# Designing a minibinder against a bacterial DUF309 protein

A tryptophan set among polar and charged neighbours is the most distinctive residue of this largely helical site on a bacterial DUF309 domain-containing protein. All structures and outcomes here are computed, and none has been checked by experiment.

Target sequence: MKLRSLQLQNMVDDRFYRACEHFDNEEYFEAHEVWEDLWNEAHGARHAFLQCLIQVAVALHHGRNGNWNGARKLCASALGYLEKGREEGKEVDLDRLRDHVLELELSIQKLMTGEPGEISYFKLPRI

Starting binder, 75 residues: DAERAARAARKARRIPAARRLMEIAERLSSEAEEHVQFVLDVLLDEDDDNDSEEFFEYLFSLARKSIAKSERDLQ

Backbone model:
């Protein structure tokens, strides 16, 4: 493997994990922006995996701001992209992520029905 | 009530713009179509919601970015 190829891969890895740090710090808008840069470069299952992460971050960002119906729909859409991206999403425990996103969707549905509660925040389940 | 009807009317006025984006997207890729279809699904949802105008503008921004990516990918 050429040194130049290894350096390019490290730069991509650094951006990916920088967004993960943003996400875990509840900086969802920032997380989605960094993953979007990678998404613009990606194709196939990797593109779908990044789409899933972007939609989860956006759901949390806007759901926190009261856009509950849109956030709920983003959660449902993200679950579809999670499955399309499964083979290229090895940095994240996708079964645990799926469970977290389902819990997030349910917490938003409760808020929409007027029940007291809060959005189900979580840390990315990294491998 | 009148407040709910006003929110629904504001949301519905965005549908023509989303349909114009769909005309563009369907000539580009299934991925672009999926992103624009998501915007339409949110806009066509008859459930009452408190989603803000800022959120709808953000959804359109995402759809336009997907269209732009699909255009670049075809080059």
């Amino acid at each position: 493997m050429k040194l130049r190829s290894l350096q390019l891969q490290n730069m991509v890895d650094d951006r990916f994990y920088r967004a993960c740090e943003h996400f875990d710090n509840e900086e969802y808008f920032e997380a989605h922006e960094v993953w979007e840069d990678l998404w613009n470069e990606a194709h196939g299952a990797r593109h779908a995996f990044l789409q899933c992460l972007i939609q989860v971050a956006v759901a949390l960002h806007h759901g926190r701001n009261g856009n509950w119906n849109g956030a709920r729909k983003l959660c449902a859409s993200a679950l579809g992209y999670l499955e399309k991206g499964r083979e290229e999403g090895k940095e994240v425990d996708l079964d645990r992520l799926r469970d977290h996103v389902l819990e997030l969707e349910l917490s938003i549905q409760k808020l929409m029905t007027g029940e007291p509660g809060e959005i189900s925040y979580f840390k990315l389940p990294r491998i | 009530d009148a407040e709910r009807a006003a929110r629904a009317a504001r949301k519905a006025r965005r549908i023509p713009a989303a349909r114009r984006l769909m005309e563009i997207a369907e000539r580009l890729s299934s991925e672009a179509e999926e992103h624009v279809q998501f915007v339409l699904d949110v806009l066509l949802d008859e459930d009452d919601d408190n989603d803000s105008e800022e959120f709808f503008e953000y959804l359109f921004s995402l759809a336009r970015k997907s269209i732009a990516k699909s255009e670049r990918d075809l080059q």

The tryptophan is target Trp39, which meets the binder's third helix. The binder's second helix lies along target Lys73, Leu74 and Ser77, and the acidic loop between these two helices reaches target Asn67 and Asn69. Every mutation is in the binder, and each design is built on and compared with the running best.

## Design 1

The pair p.Glu34Met and p.Ser66Leu is predicted to be harmful. Binder Glu34 hydrogen-bonds to target Tyr81 and forms a salt bridge with target Lys84, whereas methionine only rests against them. Leucine at 66 touches target Trp39, as serine does. The lost polar pairing is a plausible cost.

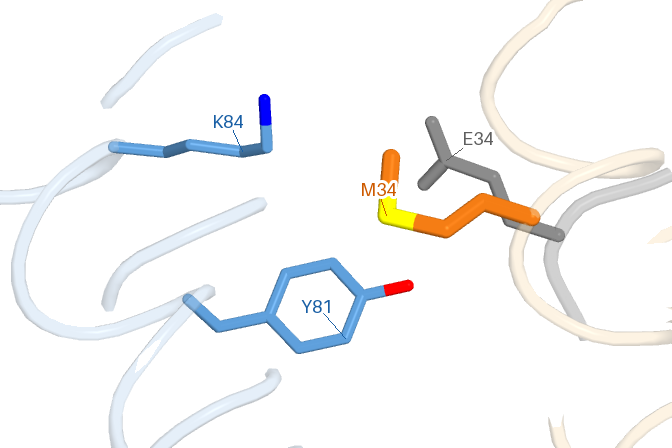
The p.Glu34Met mutation beside target Tyr81 and Lys84, with the old side chain gray, the new one orange and target residues blue. Dashes in these pictures mark polar contacts in a single prediction; the text follows the consensus of the predictions, so the two can differ.

## Design 2

With p.Phe38Ile, p.Asp45Ser and p.Tyr58Lys, the binder underperforms in silico. Isoleucine keeps the phenylalanine's contact with target Leu74 and Ser77 but misses Lys73. Serine gives up the aspartate's salt bridges to target Arg72 and Lys73. Lysine at 58 pairs with target Glu36 but leaves His62, and the new charge pair apparently cannot cover these losses.

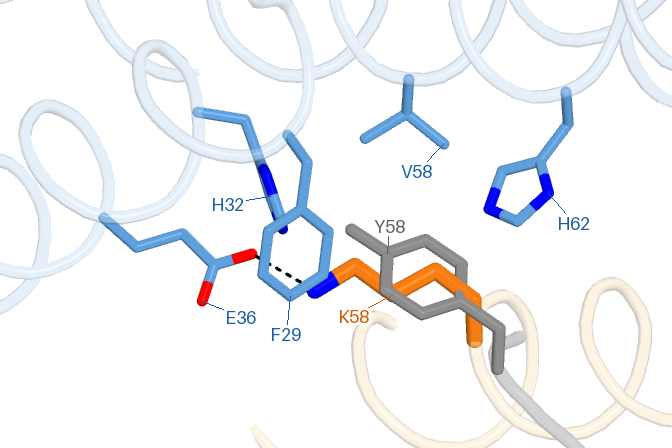
The p.Tyr58Lys mutation with target His32, Glu36, Val58 and His62.

## Design 3

Together, p.Val42Tyr, p.Ser52Gln and p.Tyr58Met are predicted to impair binding. Position 42 shifts from target Lys73 to Gly70, and glutamine loses the serine's hydrogen bonds to target Asn67. Methionine still lies against target Val58 and His62 but cannot replace the tyrosine's hydrogen bond to His32.

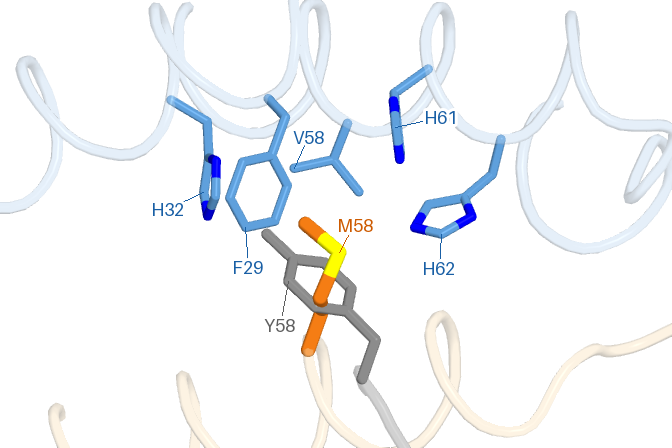
The p.Tyr58Met mutation among target Phe29, His32, Val58 and His62.

## Design 4

Combining p.Glu34Ser, p.Lys69Met and p.Arg72Met is predicted to be very harmful. Serine only grazes target Tyr81. Methionine at 69 stays against target Trp39 and Asn40 but lacks the amine that bonds to the backbone of Ala42. Methionine at 72 drops the hydrogen bond to target Asn40. Both ends of the interface lose polar anchors, which may explain the size of the fall.

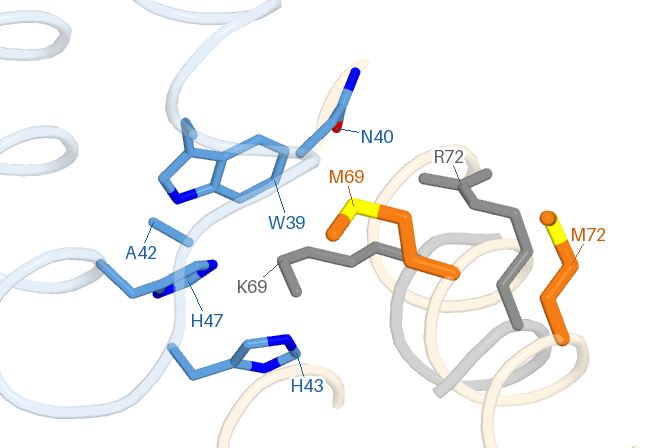
The p.Lys69Met and p.Arg72Met mutations near target Trp39, Asn40, Ala42 and His47.

## Design 5

The design carrying p.Phe38Trp, p.Ser52Asp and p.Glu54Asp underperforms badly in silico. Despite its size, tryptophan keeps target Leu74 and Ser77 but loses Lys73. Aspartate at 52 touches target Asn67 without the serine's hydrogen bonds, and aspartate at 54 just brushes target His62. The binder's loop gains some contacts and loses others.

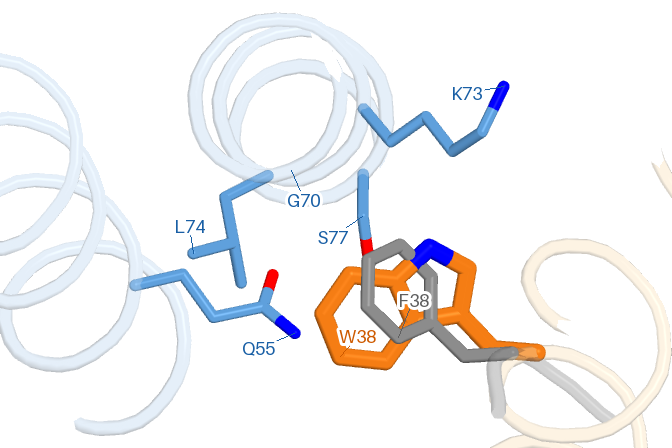
The p.Phe38Trp mutation against target Lys73, Leu74 and Ser77.

## Design 6

Introducing p.Phe38Gln, p.Asp51Leu and p.Tyr58Ser is predicted to impair binding severely. The binder cannot be placed reliably, so its new contacts are unknown. It gives up two interface rings, along with the loop residue that bonds to the backbone of target Trp68 and Gly70.

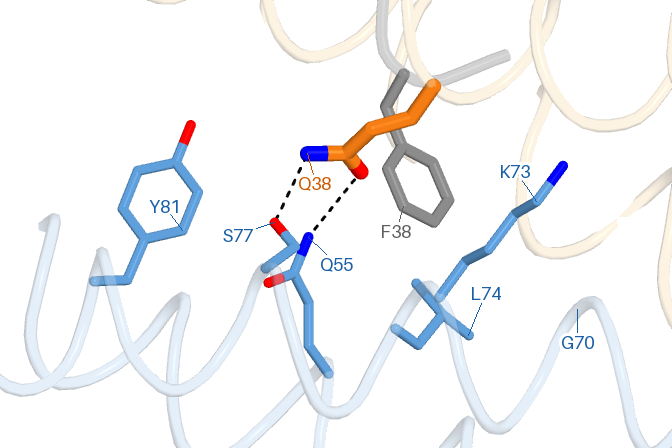
The p.Phe38Gln mutation with target Lys73, Leu74, Ser77 and Tyr81.

## Design 7

With p.Glu34Arg and p.Tyr58Trp, the binder outperforms in silico and becomes the running best, carrying both forward. Tryptophan keeps the tyrosine's hydrogen bond to target His32 and its contact with Val58, adds a bond to Glu36, and reaches Leu74 in place of His62. Binder Leu62 also settles against target Glu36 and Trp39.

Arginine loses the glutamate's polar pairing and puts a positive charge near target Lys84. The large ring, which offers both nonpolar surface and a hydrogen-bond donor, is therefore the likelier source of the gain.

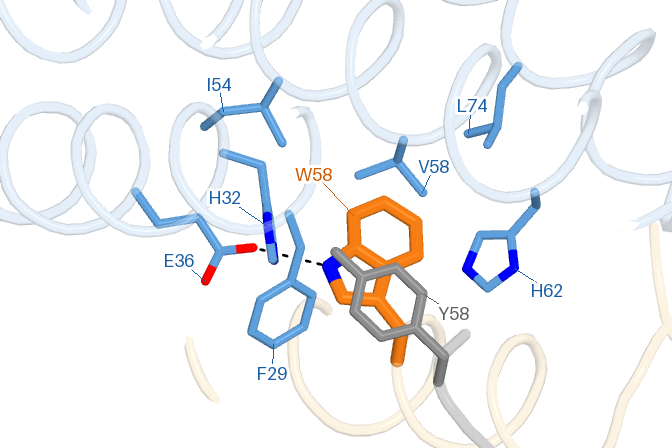
The p.Tyr58Trp mutation among target His32, Glu36, Val58 and Leu74.

## Design 8

The set p.Phe38Gln, p.Lys65Met and p.Lys69Gln is predicted to be very harmful. No dependable binding geometry emerges. Besides the ring at 38, the binder loses the lysine that pairs with target Glu36 and the one that bonds to target His43 and the Ala42 backbone.

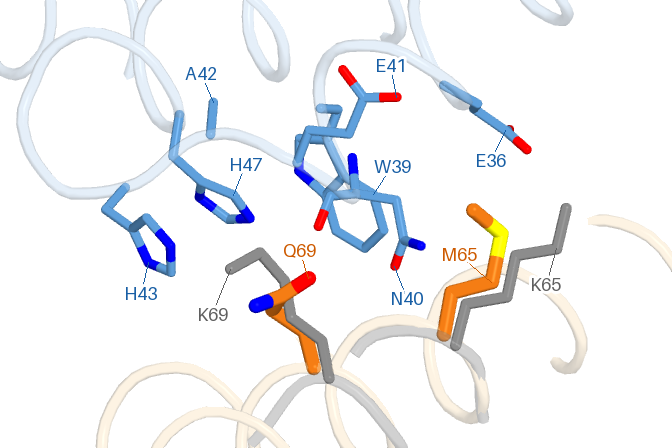
The p.Lys69Gln and p.Lys65Met mutations near target Glu36, Trp39 and His43, with the variant laid onto the earlier design's pose.

## Design 9

Adding p.Phe38Tyr and p.Lys65Tyr makes the binder underperform sharply in silico. Its placement is again uncertain. A hydroxyl may fit poorly beside target Leu74, and tyrosine at 65 cannot form a salt bridge with target Glu36. Either could be responsible.

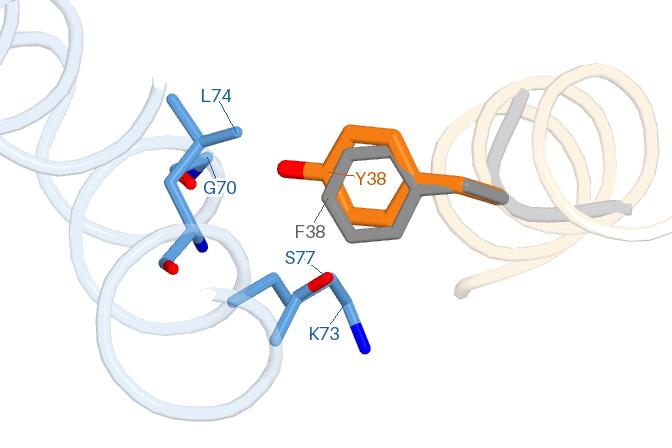
The p.Phe38Tyr mutation near target Lys73, Leu74 and Ser77, with the variant laid onto the earlier design's pose.

## Design 10

Binding is predicted to be greatly impaired by p.Phe38Ala, p.Asp51Asn and p.Arg72Lys. There is no trustworthy pose to inspect. The last two are conservative changes at residues that bond to target Gly70 and Asn40. Alanine removes the entire ring from target Leu74, making it the natural suspect.

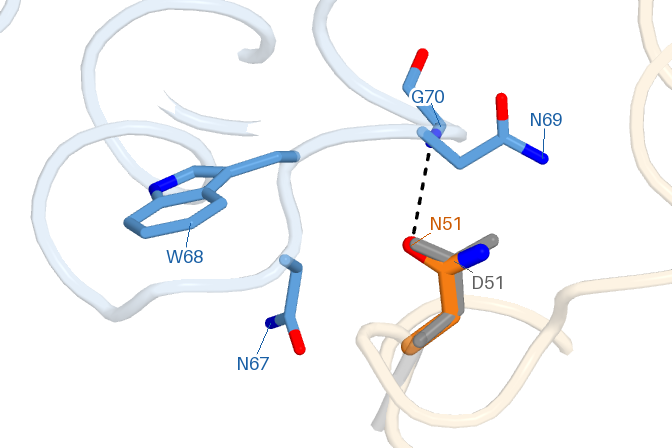
The p.Asp51Asn mutation beside target Asn67, Trp68, Asn69 and Gly70.

## Design 11

The pair p.Phe38Leu and p.Ser66Trp is predicted to be strongly harmful. Leucine only skims the target surface that phenylalanine covers. Tryptophan at 66 keeps contact with target Trp39 and bonds to Gln51, but binder His35 loses its own bond to that glutamine, and binder Trp58 its bond to target Glu36. The added bulk may be displacing useful contacts.

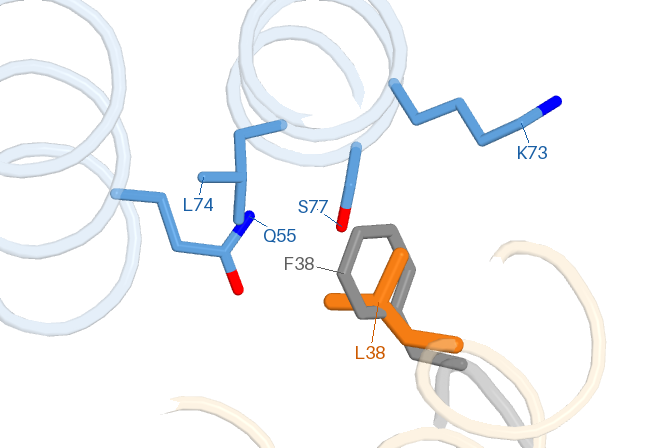
The p.Phe38Leu mutation with target Gln55, Lys73, Leu74 and Ser77.

## Design 12

With p.Phe38Met, p.Asp48Arg and p.Lys65Asp, the design falls far short of the running best in silico. The model cannot dock it with confidence. Flexible methionine replaces a flat ring, and a negative charge now takes the position facing target Glu36, where repulsion is plausible. Position 48 has no lasting target contact in the running best.

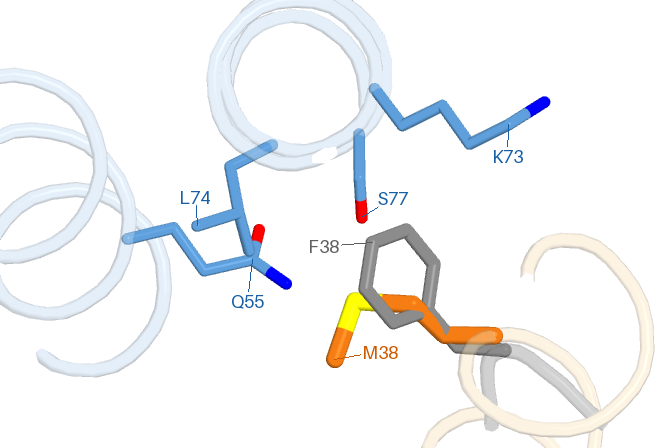
The p.Phe38Met mutation near target Lys73, Leu74 and Ser77, with the variant laid onto the earlier design's pose.

## Design 13

Taken together, p.Phe38Glu, p.Val42Glu and p.Asn50Phe are predicted to impair binding heavily. Glutamate at 38 hydrogen-bonds to target Ser77 and Tyr81 but abandons Lys73 and Leu74, so polar bonds seem a poor exchange for the ring. Glutamate at 42 hardly reaches target Lys73, like valine before it. Phenylalanine at 50 leans on target Asn67, where asparagine makes only slight contact.

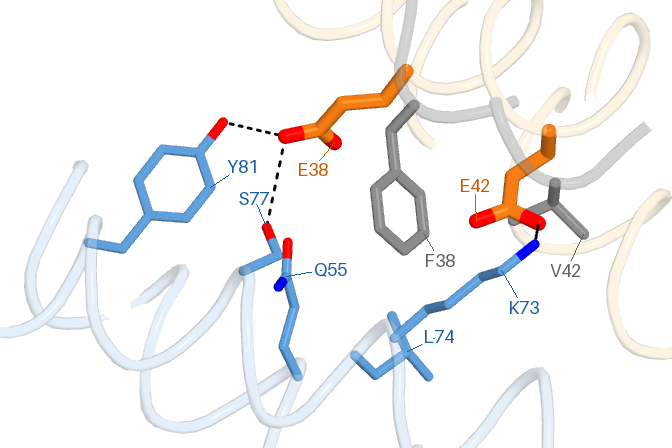
The p.Phe38Glu and p.Val42Glu mutations near target Lys73, Leu74, Ser77 and Tyr81.

## Design 14

The combination of p.His35Asn, p.Asp45Leu and p.Glu54Thr underperforms in silico. Asparagine keeps the histidine's hydrogen bond to target Gln51 and adds one to Tyr81. Leucine loses the aspartate's bond to target Asn69 and its salt bridge with Lys73, while threonine loses the glutamate's bond to target His61. Removing the two acids is the likelier cost.

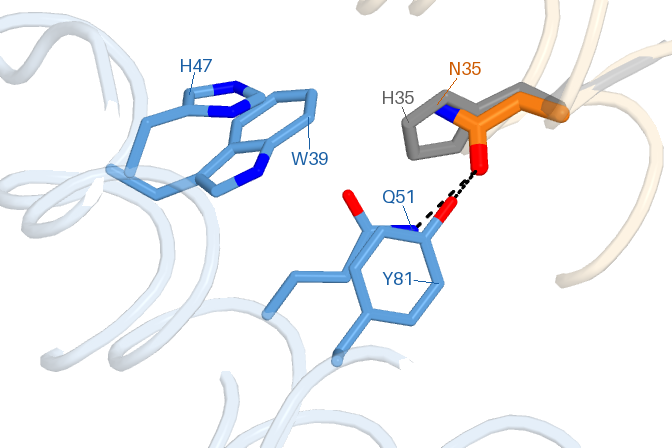
The p.His35Asn mutation with target Gln51 and Tyr81.

## Design 15

Making p.His35Ala, p.Phe55Tyr and p.Arg72Asn is predicted to be very harmful. The shorter side chains at 35 and 72 lose their bonds to target Gln51 and Asn40. Tyrosine keeps the phenylalanine's contacts with target His62, Gly70 and Leu74 and bonds to the Gly70 backbone. Binder Asp51 loses its bond to that backbone, so the hydroxyl may simply displace an existing partner.

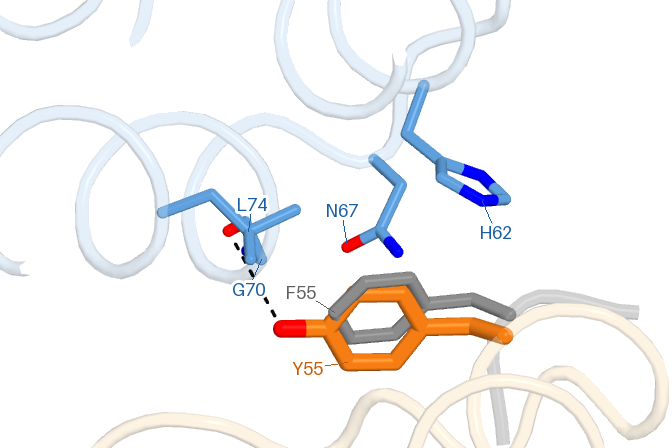
The p.Phe55Tyr mutation among target His62, Asn67, Gly70 and Leu74.

## Design 16

The binder with p.Ser52Glu, p.Leu62Ile and p.Lys65Met underperforms by a wide margin in silico. Glutamate loses the serine's bonds to target Asn67. Isoleucine only grazes target Glu36, and methionine leaves the target altogether. Both Leu62 and Lys65 of the running best engage target Glu36 and Trp39, so this patch appears to lose much of its cover.

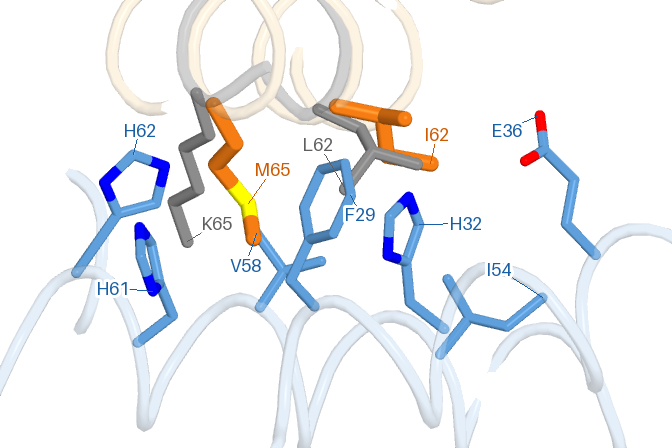
The p.Leu62Ile and p.Lys65Met mutations with target His32, Glu36 and Val58, the old binder laid onto the new pose.

## Design 17

The mutations p.His35Asn, p.Ser52Asn and p.Ser66Ala are predicted to improve binding, and all three enter the running best. Asparagine at 35 preserves the bond to target Gln51, and alanine offers a small nonpolar contact to target Trp39.

Asparagine at 52 loses the serine's bonds to target Asn67, but binder Asn50 now bonds there, and binder Asp48 forms a salt bridge with target Lys73. Other loop bonds disappear, so the contacts do not single out a cause.

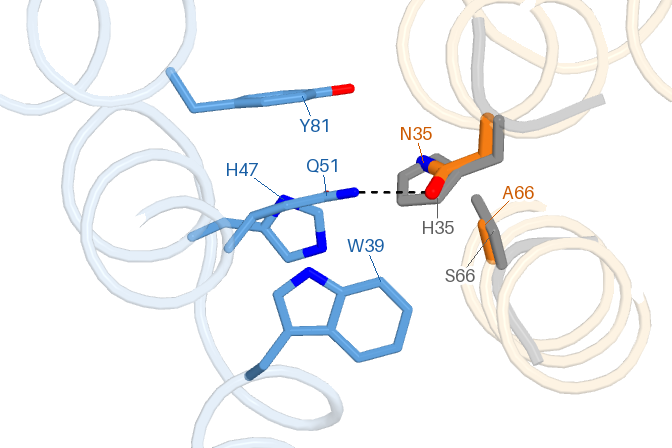
The p.His35Asn and p.Ser66Ala mutations near target Trp39, His47 and Gln51.

## Design 18

The set p.Ala8Arg, p.Pro16Ala and p.Arg34Glu is predicted to be helpful and is carried forward as the running best. Glutamate replaces a like-charge encounter with a salt bridge to target Lys84 and restores the hydrogen bond to Tyr81. This probably explains the gain and suggests that design 7 advances despite its arginine. Positions 8 and 16, in the binder's first helix, stay clear of the target, though they could act through the fold.

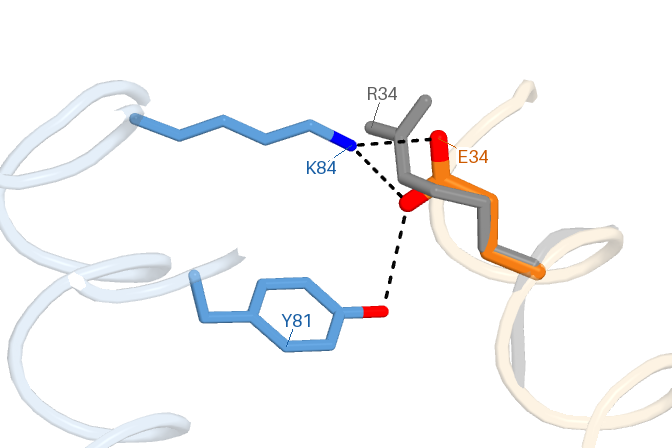
The p.Arg34Glu mutation beside target Tyr81 and Lys84.

## Design 19

Applying p.Asn35Ile, p.Phe38Leu and p.Phe55Leu is predicted to impair binding greatly. Isoleucine touches target Gln51 but cannot hydrogen-bond through its side chain. Leucine at 38 retains only target Leu74, and leucine at 55 only target His62. Being hydrophobic is apparently not enough to replace these broad rings.

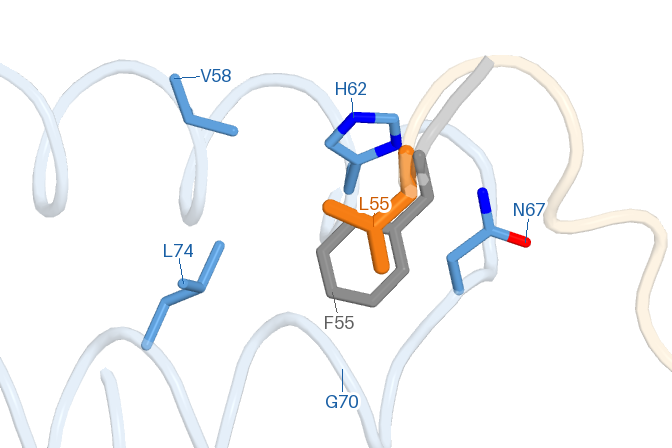
The p.Phe55Leu mutation with target His62, Gly70 and Leu74.

## The final design

Design 18 is the overall best. It far outperforms the starting binder in silico, and its interface is predicted with confidence. Its net mutations are p.Ala8Arg, p.Pro16Ala, p.His35Asn, p.Ser52Asn, p.Tyr58Trp and p.Ser66Ala.

Final sequence: DAERAARRARKARRIAAARRLMEIAERLSSEAEENVQFVLDVLLDEDDDNDNEEFFEWLFSLARKAIAKSERDLQ

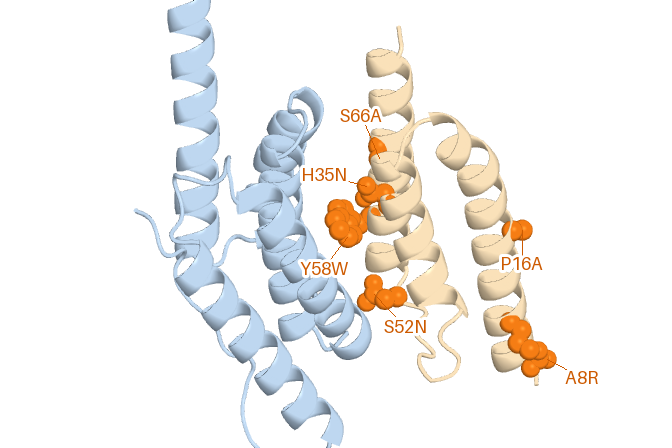
The final complex, with the target pale blue, the binder pale orange and side chains that differ from the start as orange spheres.

## What the predictions favor

The predictions favor an aromatic core around target Leu74, made of binder Phe38, Phe55 and Trp58, with the tryptophan also bonding to target Glu36. Every design that replaces Phe38 underperforms, whether the substitute is aromatic, aliphatic or polar. No mutation is tested alone, however, so all of these preferences are inferences.

Around the core, the favored charges complement the target. Binder Glu34 meets target Tyr81 and Lys84, binder Asp45 and Asp48 meet target Lys73, and binder Lys65 meets target Glu36. Hydrogen bonds run from binder Asn35 to target Gln51, binder Asn50 to target Asn67, binder Glu54 to target His61, binder Lys69 to target Ala42 and His43, and binder Arg72 to target Asn40.

Against target Trp39, the models favor leucine at binder position 62 and a small residue at 66. They argue against bulk at 66, like charges facing target Lys84 or Glu36, and trading the polar anchors for purely hydrophobic side chains.